The binder covers a largely hydrophobic surface made of a helix, a long loop and an exposed strand edge on a pyridoxamine 5'-phosphate oxidase-related FMN-binding protein from Halobacteria. All structures and binding effects here are computational predictions, with no experimental measurements behind them.

Target sequence: MVETAREKIQLSDSERDAFLDRVSTGVLSLSTPSDEPPHSVPVSFGYNAVQTAFYFRIADLPPKRKGELDGRSVTFVTYDRDEEIGGYVSVVAQGTLEPTTGDETATEALAGFEGVTIPFVDIFGDRPADVSFSFYRLVPETLTGRKEVVAEL

Starting 83-residue minibinder: SYFEKILKKVLKTFLKGQDYTVKVEEIPNGILAIAHLQKKSDPSKKYIKKIYIRLEDGLIKIEIYIYDKDGNFYQKNQMPLKP

The two are predicted to dock like this:
Amino acid sequence: MVETAREKIQLSDSERDAFLDRVSTGVLSLSTPSDEPPHSVPVSFGYNAVQTAFYFRIADLPPKRKGELDGRSVTFVTYDRDEEIGGYVSVVAQGTLEPTTGDETATEALAGFEGVTIPFVDIFGDRPADVSFSFYRLVPETLTGRKEVVAEL
Amino acid sequence: SYFEKILKKVLKTFLKGQDYTVKVEEIPNGILAIAHLQKKSDPSKKYIKKIYIRLEDGLIKIEIYIYDKDGNFYQKNQMPLKP
Repeated sequence: MVETAREKIQLSDSERDAFLDRVSTGVLSLSTPSDEPPHSVPVSFGYNAVQTAFYFRIADLPPKRKGELDGRSVTFVTYDRDEEIGGYVSVVAQGTLEPTTGDETATEALAGFEGVTIPFVDIFGDRPADVSFSFYRLVPETLTGRKEVVAEL
Repeated sequence: SYFEKILKKVLKTFLKGQDYTVKVEEIPNGILAIAHLQKKSDPSKKYIKKIYIRLEDGLIKIEIYIYDKDGNFYQKNQMPLKP
């Protein structure tokens, strides 16, 4: 009789970057006043491994207040099942949202986007609930990847 | 021009993998590119992107308006960039 358990181990930088290259959606949680729950938004994202930067496409219109996203404290989470290991892989990034310009010129910022794919919604499907989007960047202050593995006890 | 240089990068980034034709017009403080796109897997499915690249308030403002083939507005995407 074999007893098994799941354990979580930290991804190497290369494993983390490979995972982030193949996934394109996650949840961005925005800080809120202490008397409100955090505001969580499902988002499409792209990851630039050279810059260690996340790029988000975020809807502009209500129910959230779009003009307050610059400088906002956030947590970003993405995860997916990895069929090779038979368990989940996750990445958690934390930091402060900024506009895509930062200190970079338009040419430099667009070069960052060329290394990133952020999927647009297919316009041939159902009509989207949101109709206007802006782009934001996160250079995380903390960035942790983890994977579940099965271990024999 | 500078705006056409920016447009080239925008097309490379945001219209990659699509069949499209594009017409470029000068507008105040920038350019407008009108791209007619079709889905490679189904060429009967067509749509339009209007791409504005303008200098406003010291920023390069890129706005991408997406319309279906009948001209109905579908979606807008925008980003401000430093010149």

The binder's first helix lies against target L110 and F113, its fifth strand pairs with target V131 and F133, and its Y47 meets target loop residues I123 and F124. Below, residues numbered 100 or higher are the target's, and the rest are the binder's unless marked otherwise. Each round mutates the reference, the best design so far.

Round 1 changes T to N at position 13, K to I at 39 and K to W at 76, and ranks far lower than the start. Beforehand, T13 touches F113, K39 touches F124, and K76 pairs with the target strand. The variant has no reliable placement, so the cause stays unresolved.

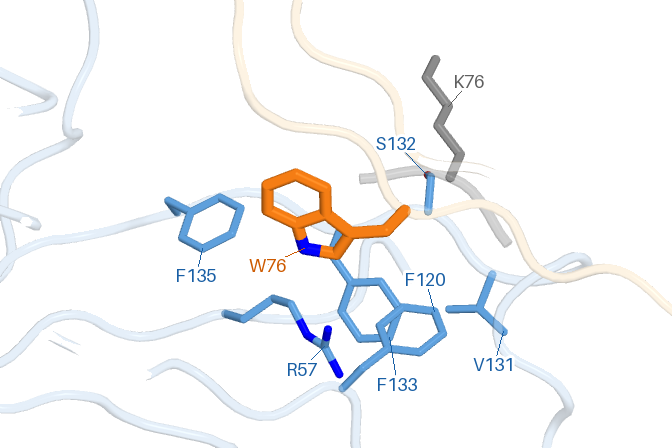
K to W at 76 near target V131 and F133, with the old side chain gray, the new one orange and target residues blue. Only one of the repeated predictions is pictured each time, with dashes for its possible hydrogen bonds; the description keeps to bonds found in a majority of the models.

In round 2, T to Y at 13, Q to I at 75 and N to V at 77 are predicted to be strongly deleterious together. No trustworthy complex emerges. Q75 and N77 hydrogen-bond to target R57 in the reference, which hydrocarbon side chains cannot do.

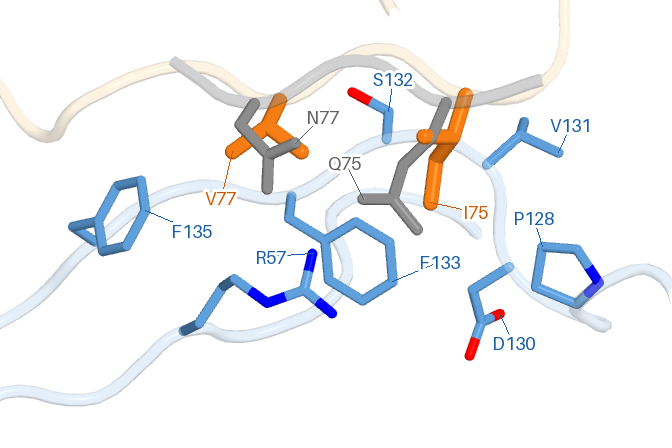
Q to I at 75 and N to V at 77, overlaid on the reference pose near target R57 and F133.

Round 3, K to P at 9 with Y to R at 74, ranks far higher and becomes the reference. Y74 hydrogen-bonds to the backbone of D122; R74 also reaches those of I123 and G125, plausibly because its guanidinium suits exposed loop carbonyls. P9 gives up the lysine's salt bridge with E114, while T13 and F14 settle against L110. Neither mutation can be credited alone.

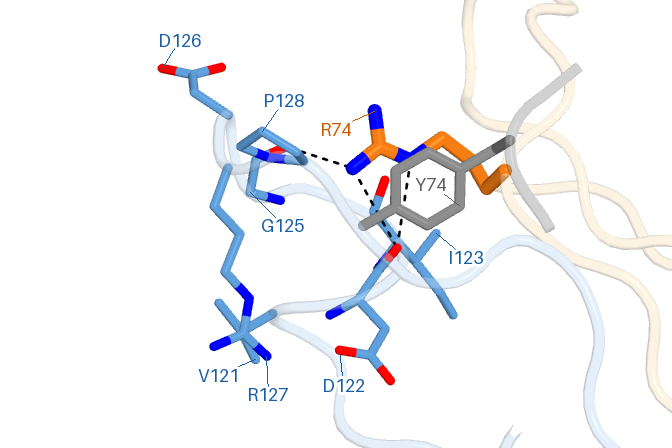
Y to R at 74 beside target D122, I123 and G125.

Round 4 combines I to S at 6, F to M at 14 and I to V at 66, and ranks far lower. The original side chains cover L110, F135, I118 and I123 between them. Trimming this hydrophobic cover may explain why the variant cannot be placed with confidence.

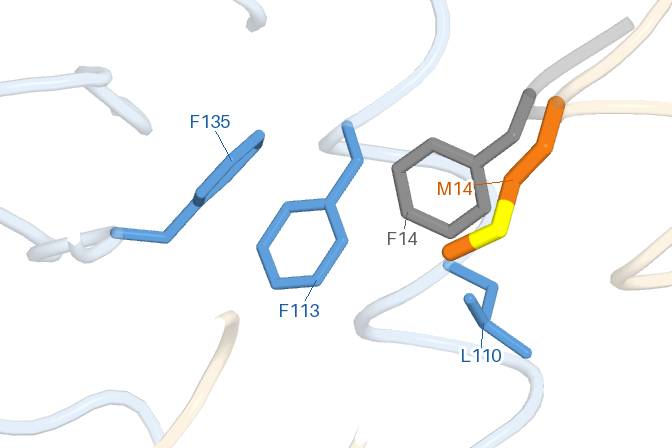
F to M at 14, overlaid on the reference pose near target L110, F113 and F135.

T to Y at 13 with Q to S at 78 is predicted to be deleterious in round 5. Tyrosine keeps F113 but loses the threonine's contacts with L110 and E114. Serine preserves strand pairing but appears too short for the glutamine's hydrogen bonds to target D60 and S134.

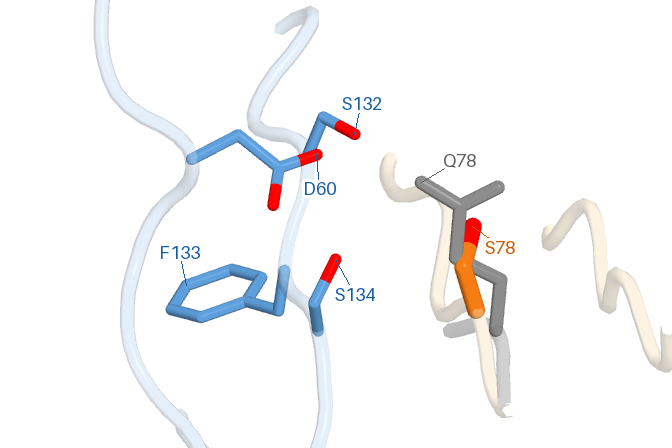
Q to S at 78 near target D60 and S134.

With P to Y at 80 and L to F at 81, round 6 ranks far lower. At this end of the fifth strand, Y80 loses the proline's packing against T101, while F81 adds A109. T13 and F14 come away from L110, suggesting that the added bulk disturbs the binder's helix.

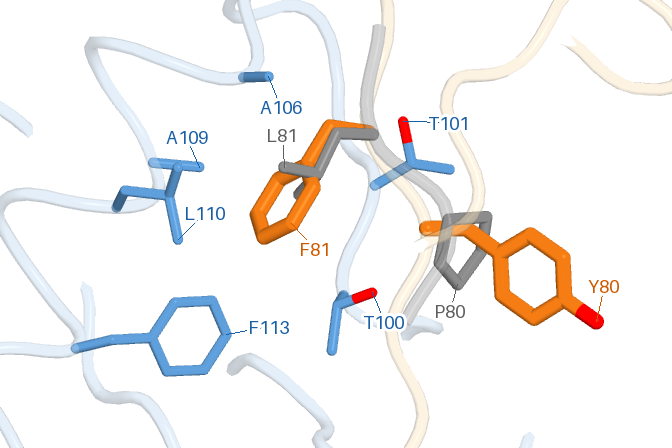
P to Y at 80 and L to F at 81 near target T101, A109 and L110.

Round 7 introduces V to F at 10 and K to W at 82, a pair predicted to be strongly deleterious. The binder adopts a different pose. F10 retains L110 and adds F135, but W82 meets target V43 in place of the lysine's T101 contact and backbone pairing with A106. The rings may not fit the original arrangement.

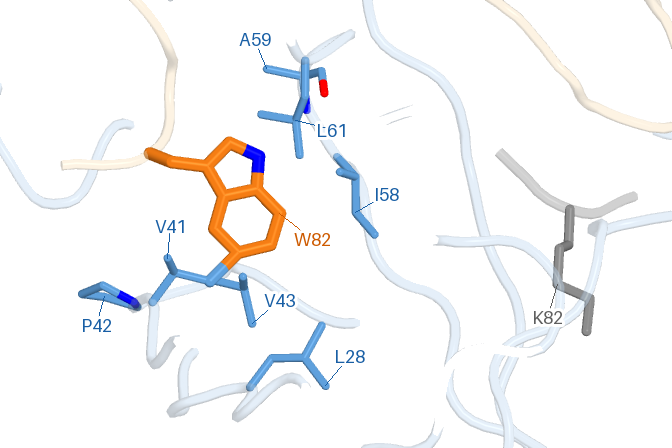
K to W at 82 near target V43, with the old binder overlaid on the new pose.

I to L at 6 and M to F at 79 rank far lower in round 8. Position 6 moves from L110 to A106, while F79 touches F113 and F135 just as methionine does. These modest contact changes do not explain so large a drop.

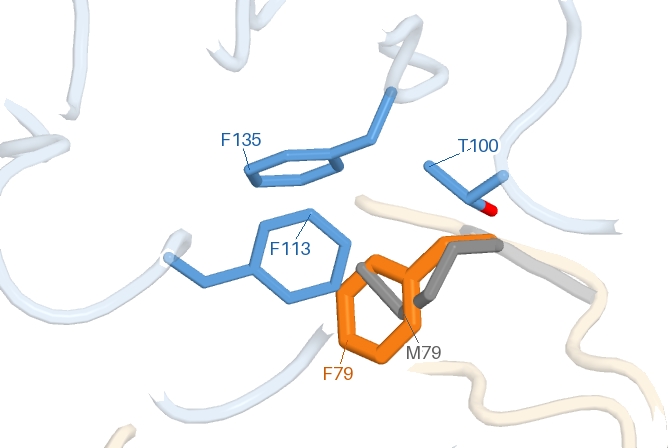
M to F at 79 among target T100, F113 and F135.

Round 9, F to D at 73 with K to V at 76, is predicted to be strongly deleterious. V76 maintains strand pairing and adds S132, but D73 loses the ring's contact with V131. Neighboring R74 also loses its bonds to I123 and G125, perhaps because the new carboxylate competes for the arginine.

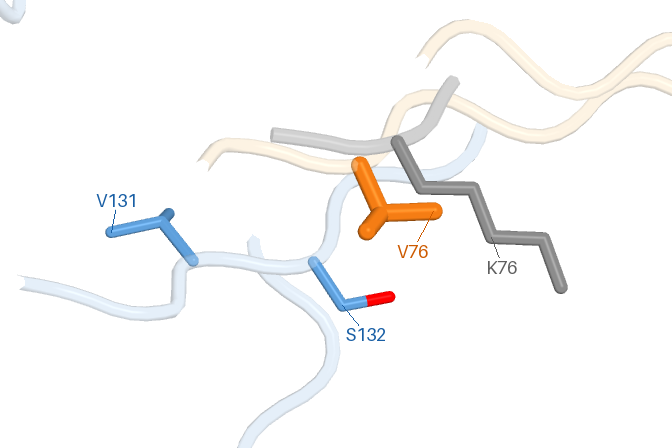
K to V at 76 beside target V131 and S132.

Changing P to A at 9 and K to E at 39 ranks lower in round 10. Alanine sits more closely against L110, but T13 loses its hold on L110 and E114. E39 leaves F120 and only grazes F124, possibly because glutamate suits aromatic faces less well than lysine.

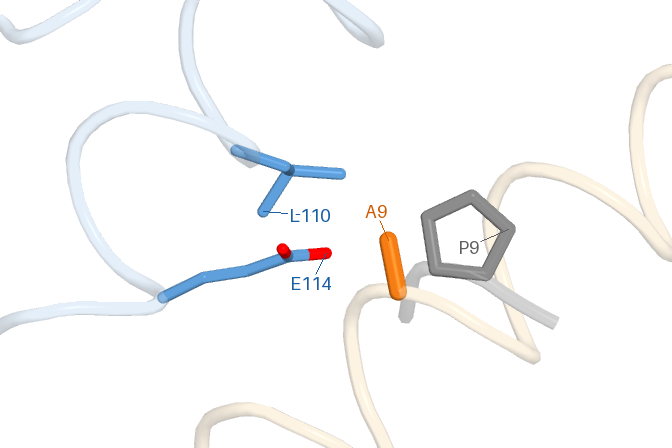
P to A at 9 near target L110 and E114.

Round 11 makes E to K at 26, I to T at 66 and Q to E at 75, and is predicted to be deleterious. Position 26 has no stable target contact either way. E75 turns a hydrogen bond with target R57 into a salt bridge, but the smaller, polar T66 releases I118 and I123. Lost packing, here and at T13, may outweigh the charge pair.

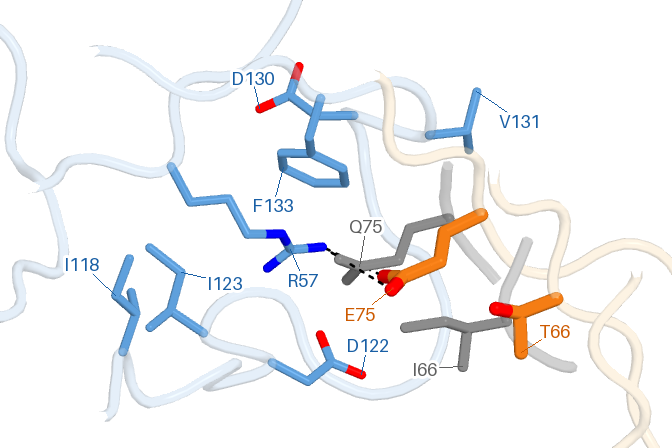
Q to E at 75 and I to T at 66 near target R57, I118 and I123.

In round 12, P to S at 80, L to N at 81 and K to W at 82 rank far lower. This segment normally grips T100, T101 and the target helix, and the variant finds no dependable pose. Putting a polar amide where leucine meets A106, L110 and F113 is one plausible cause.

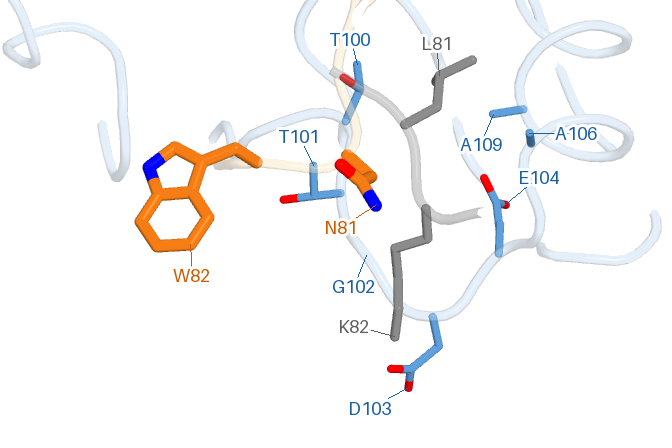
L to N at 81 and K to W at 82, overlaid on the reference pose near target T101 and A106.

P to F at 9, Q to L at 18 and N to E at 77 are jointly predicted to be strongly deleterious in round 13. F9 engages T107 and L110, L18 loses a faint contact with F120, and E77 replaces a hydrogen bond to target R57 with a salt bridge. T13 and F14 lose their packing on L110, so the new ring may displace the binder's helix.

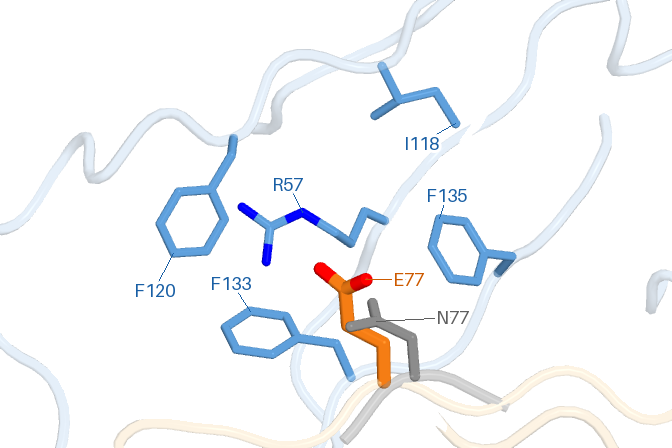
N to E at 77 near target R57 and F135.

Round 14 brings T to I at 13, K to L at 39 and F to L at 73, and ranks higher; all three join P9 and R74 in the reference. I13 covers L110, F113 and E114 without the threonine's hydrogen bond, and may better suit this mostly nonpolar patch. L39 shifts from F120 to F124, while L73 leaves V131 and merely brushes A129. K16 gains a bond to the V116 backbone. The individual contributions cannot be separated.

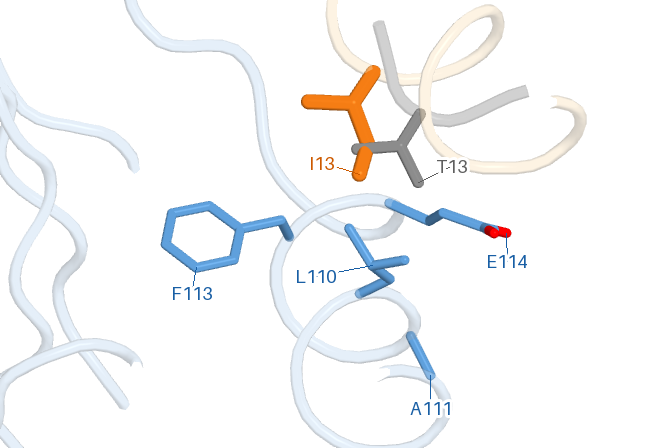
T to I at 13 against target L110, F113 and E114.

Round 15, with P to L at 9, N to D at 77 and P to R at 80, is predicted to be roughly neutral, so the reference stands. D77 keeps F135 and adds a salt bridge with target R57, L9 trades E114 for T107, and R80 loses T101. With L39 and Y47 also leaving F124, gains and losses may cancel.

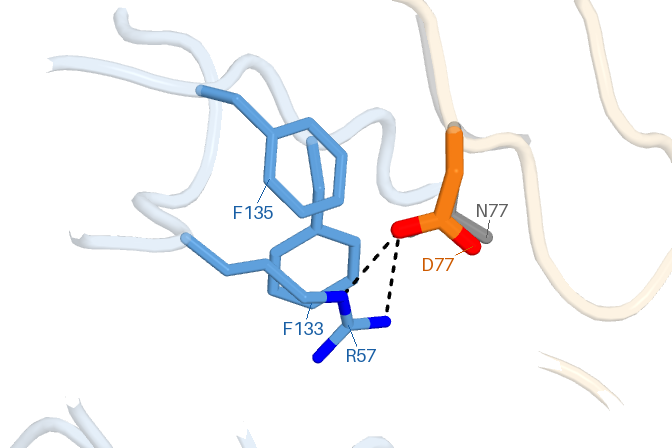
N to D at 77 near target R57, F133 and F135.

Q to M at 75 and N to L at 77 rank far lower in round 16. Both keep their partners and extend their packing, M75 to V121 and I123, L77 to F133. However, K16 loses its bonds to the target backbone, and nearby target R57 may be left in an unfavorably nonpolar setting.

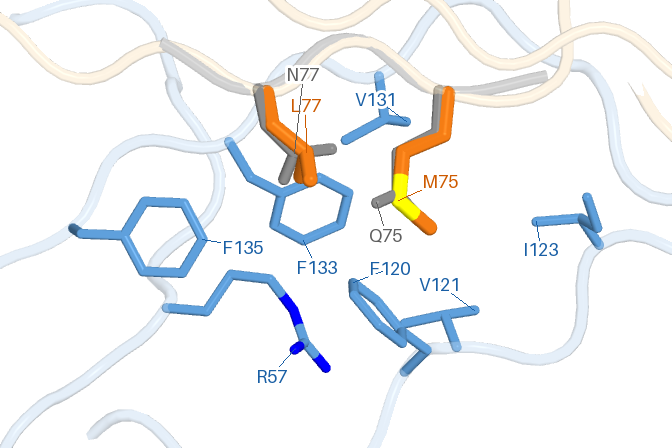
Q to M at 75 and N to L at 77 near target R57, V121 and F133.

In round 17, I to V at 13, L to N at 73 and L to Y at 81 are predicted to be strongly deleterious. N73 stays peripheral, like the leucine. The shorter V13 retains only F113, and Y81 gains T101 and A109 but leaves L110, as does I6. Uncovering L110 is a likely cost.

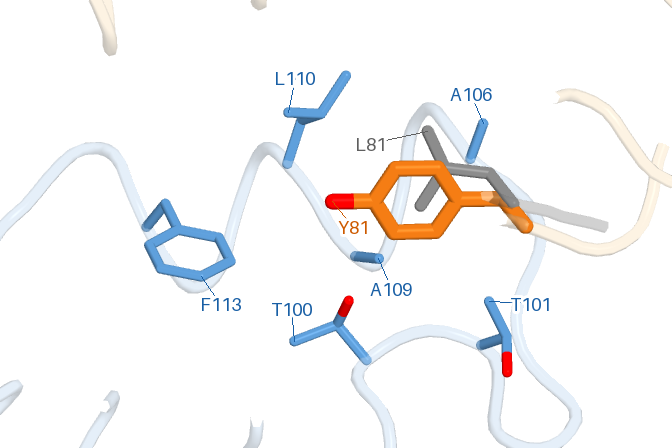
L to Y at 81 near target T101, A109 and L110.

The best design is that of round 14, which ranks far higher than the start and carries P9, I13, L39, L73 and R74.

Its sequence: SYFEKILKPVLKIFLKGQDYTVKVEEIPNGILAIAHLQLKSDPSKKYIKKIYIRLEDGLIKIEIYIYDKDGNLRQKNQMPLKP

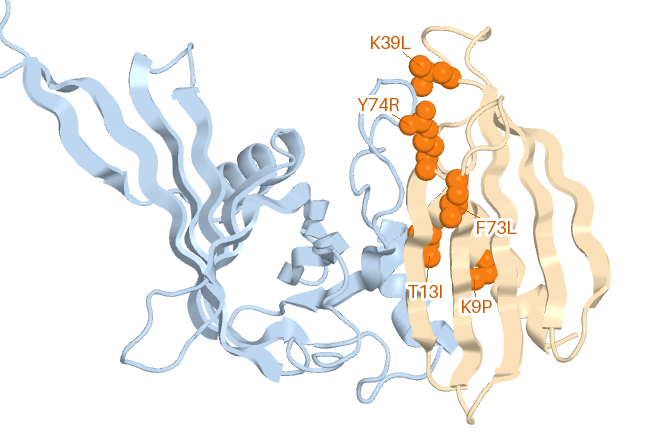
The final complex, with the target pale blue, the binder pale orange and the mutated side chains as orange spheres.

The predictions favor hydrophobic cover of target L110, F113 and F135 by binder I6, V10, I13, F14, M79 and L81, and of target I123 and F124 by L39, Y47 and I66. They favor preserved strand pairing through 76 and 78, polar side chains at 75 and 77 near target R57, and glutamine at 78 to reach target D60. P9 and R74 are favored as a pair, although the arginine's loop hydrogen bonds give way to packing in the final model. Since mutations always come in groups, the cautions are inferences: avoid new aromatic rings at 10 and 79 to 82, smaller or polar replacements at 6, 66 and 81, and salt bridges gained at the expense of packing around target L110.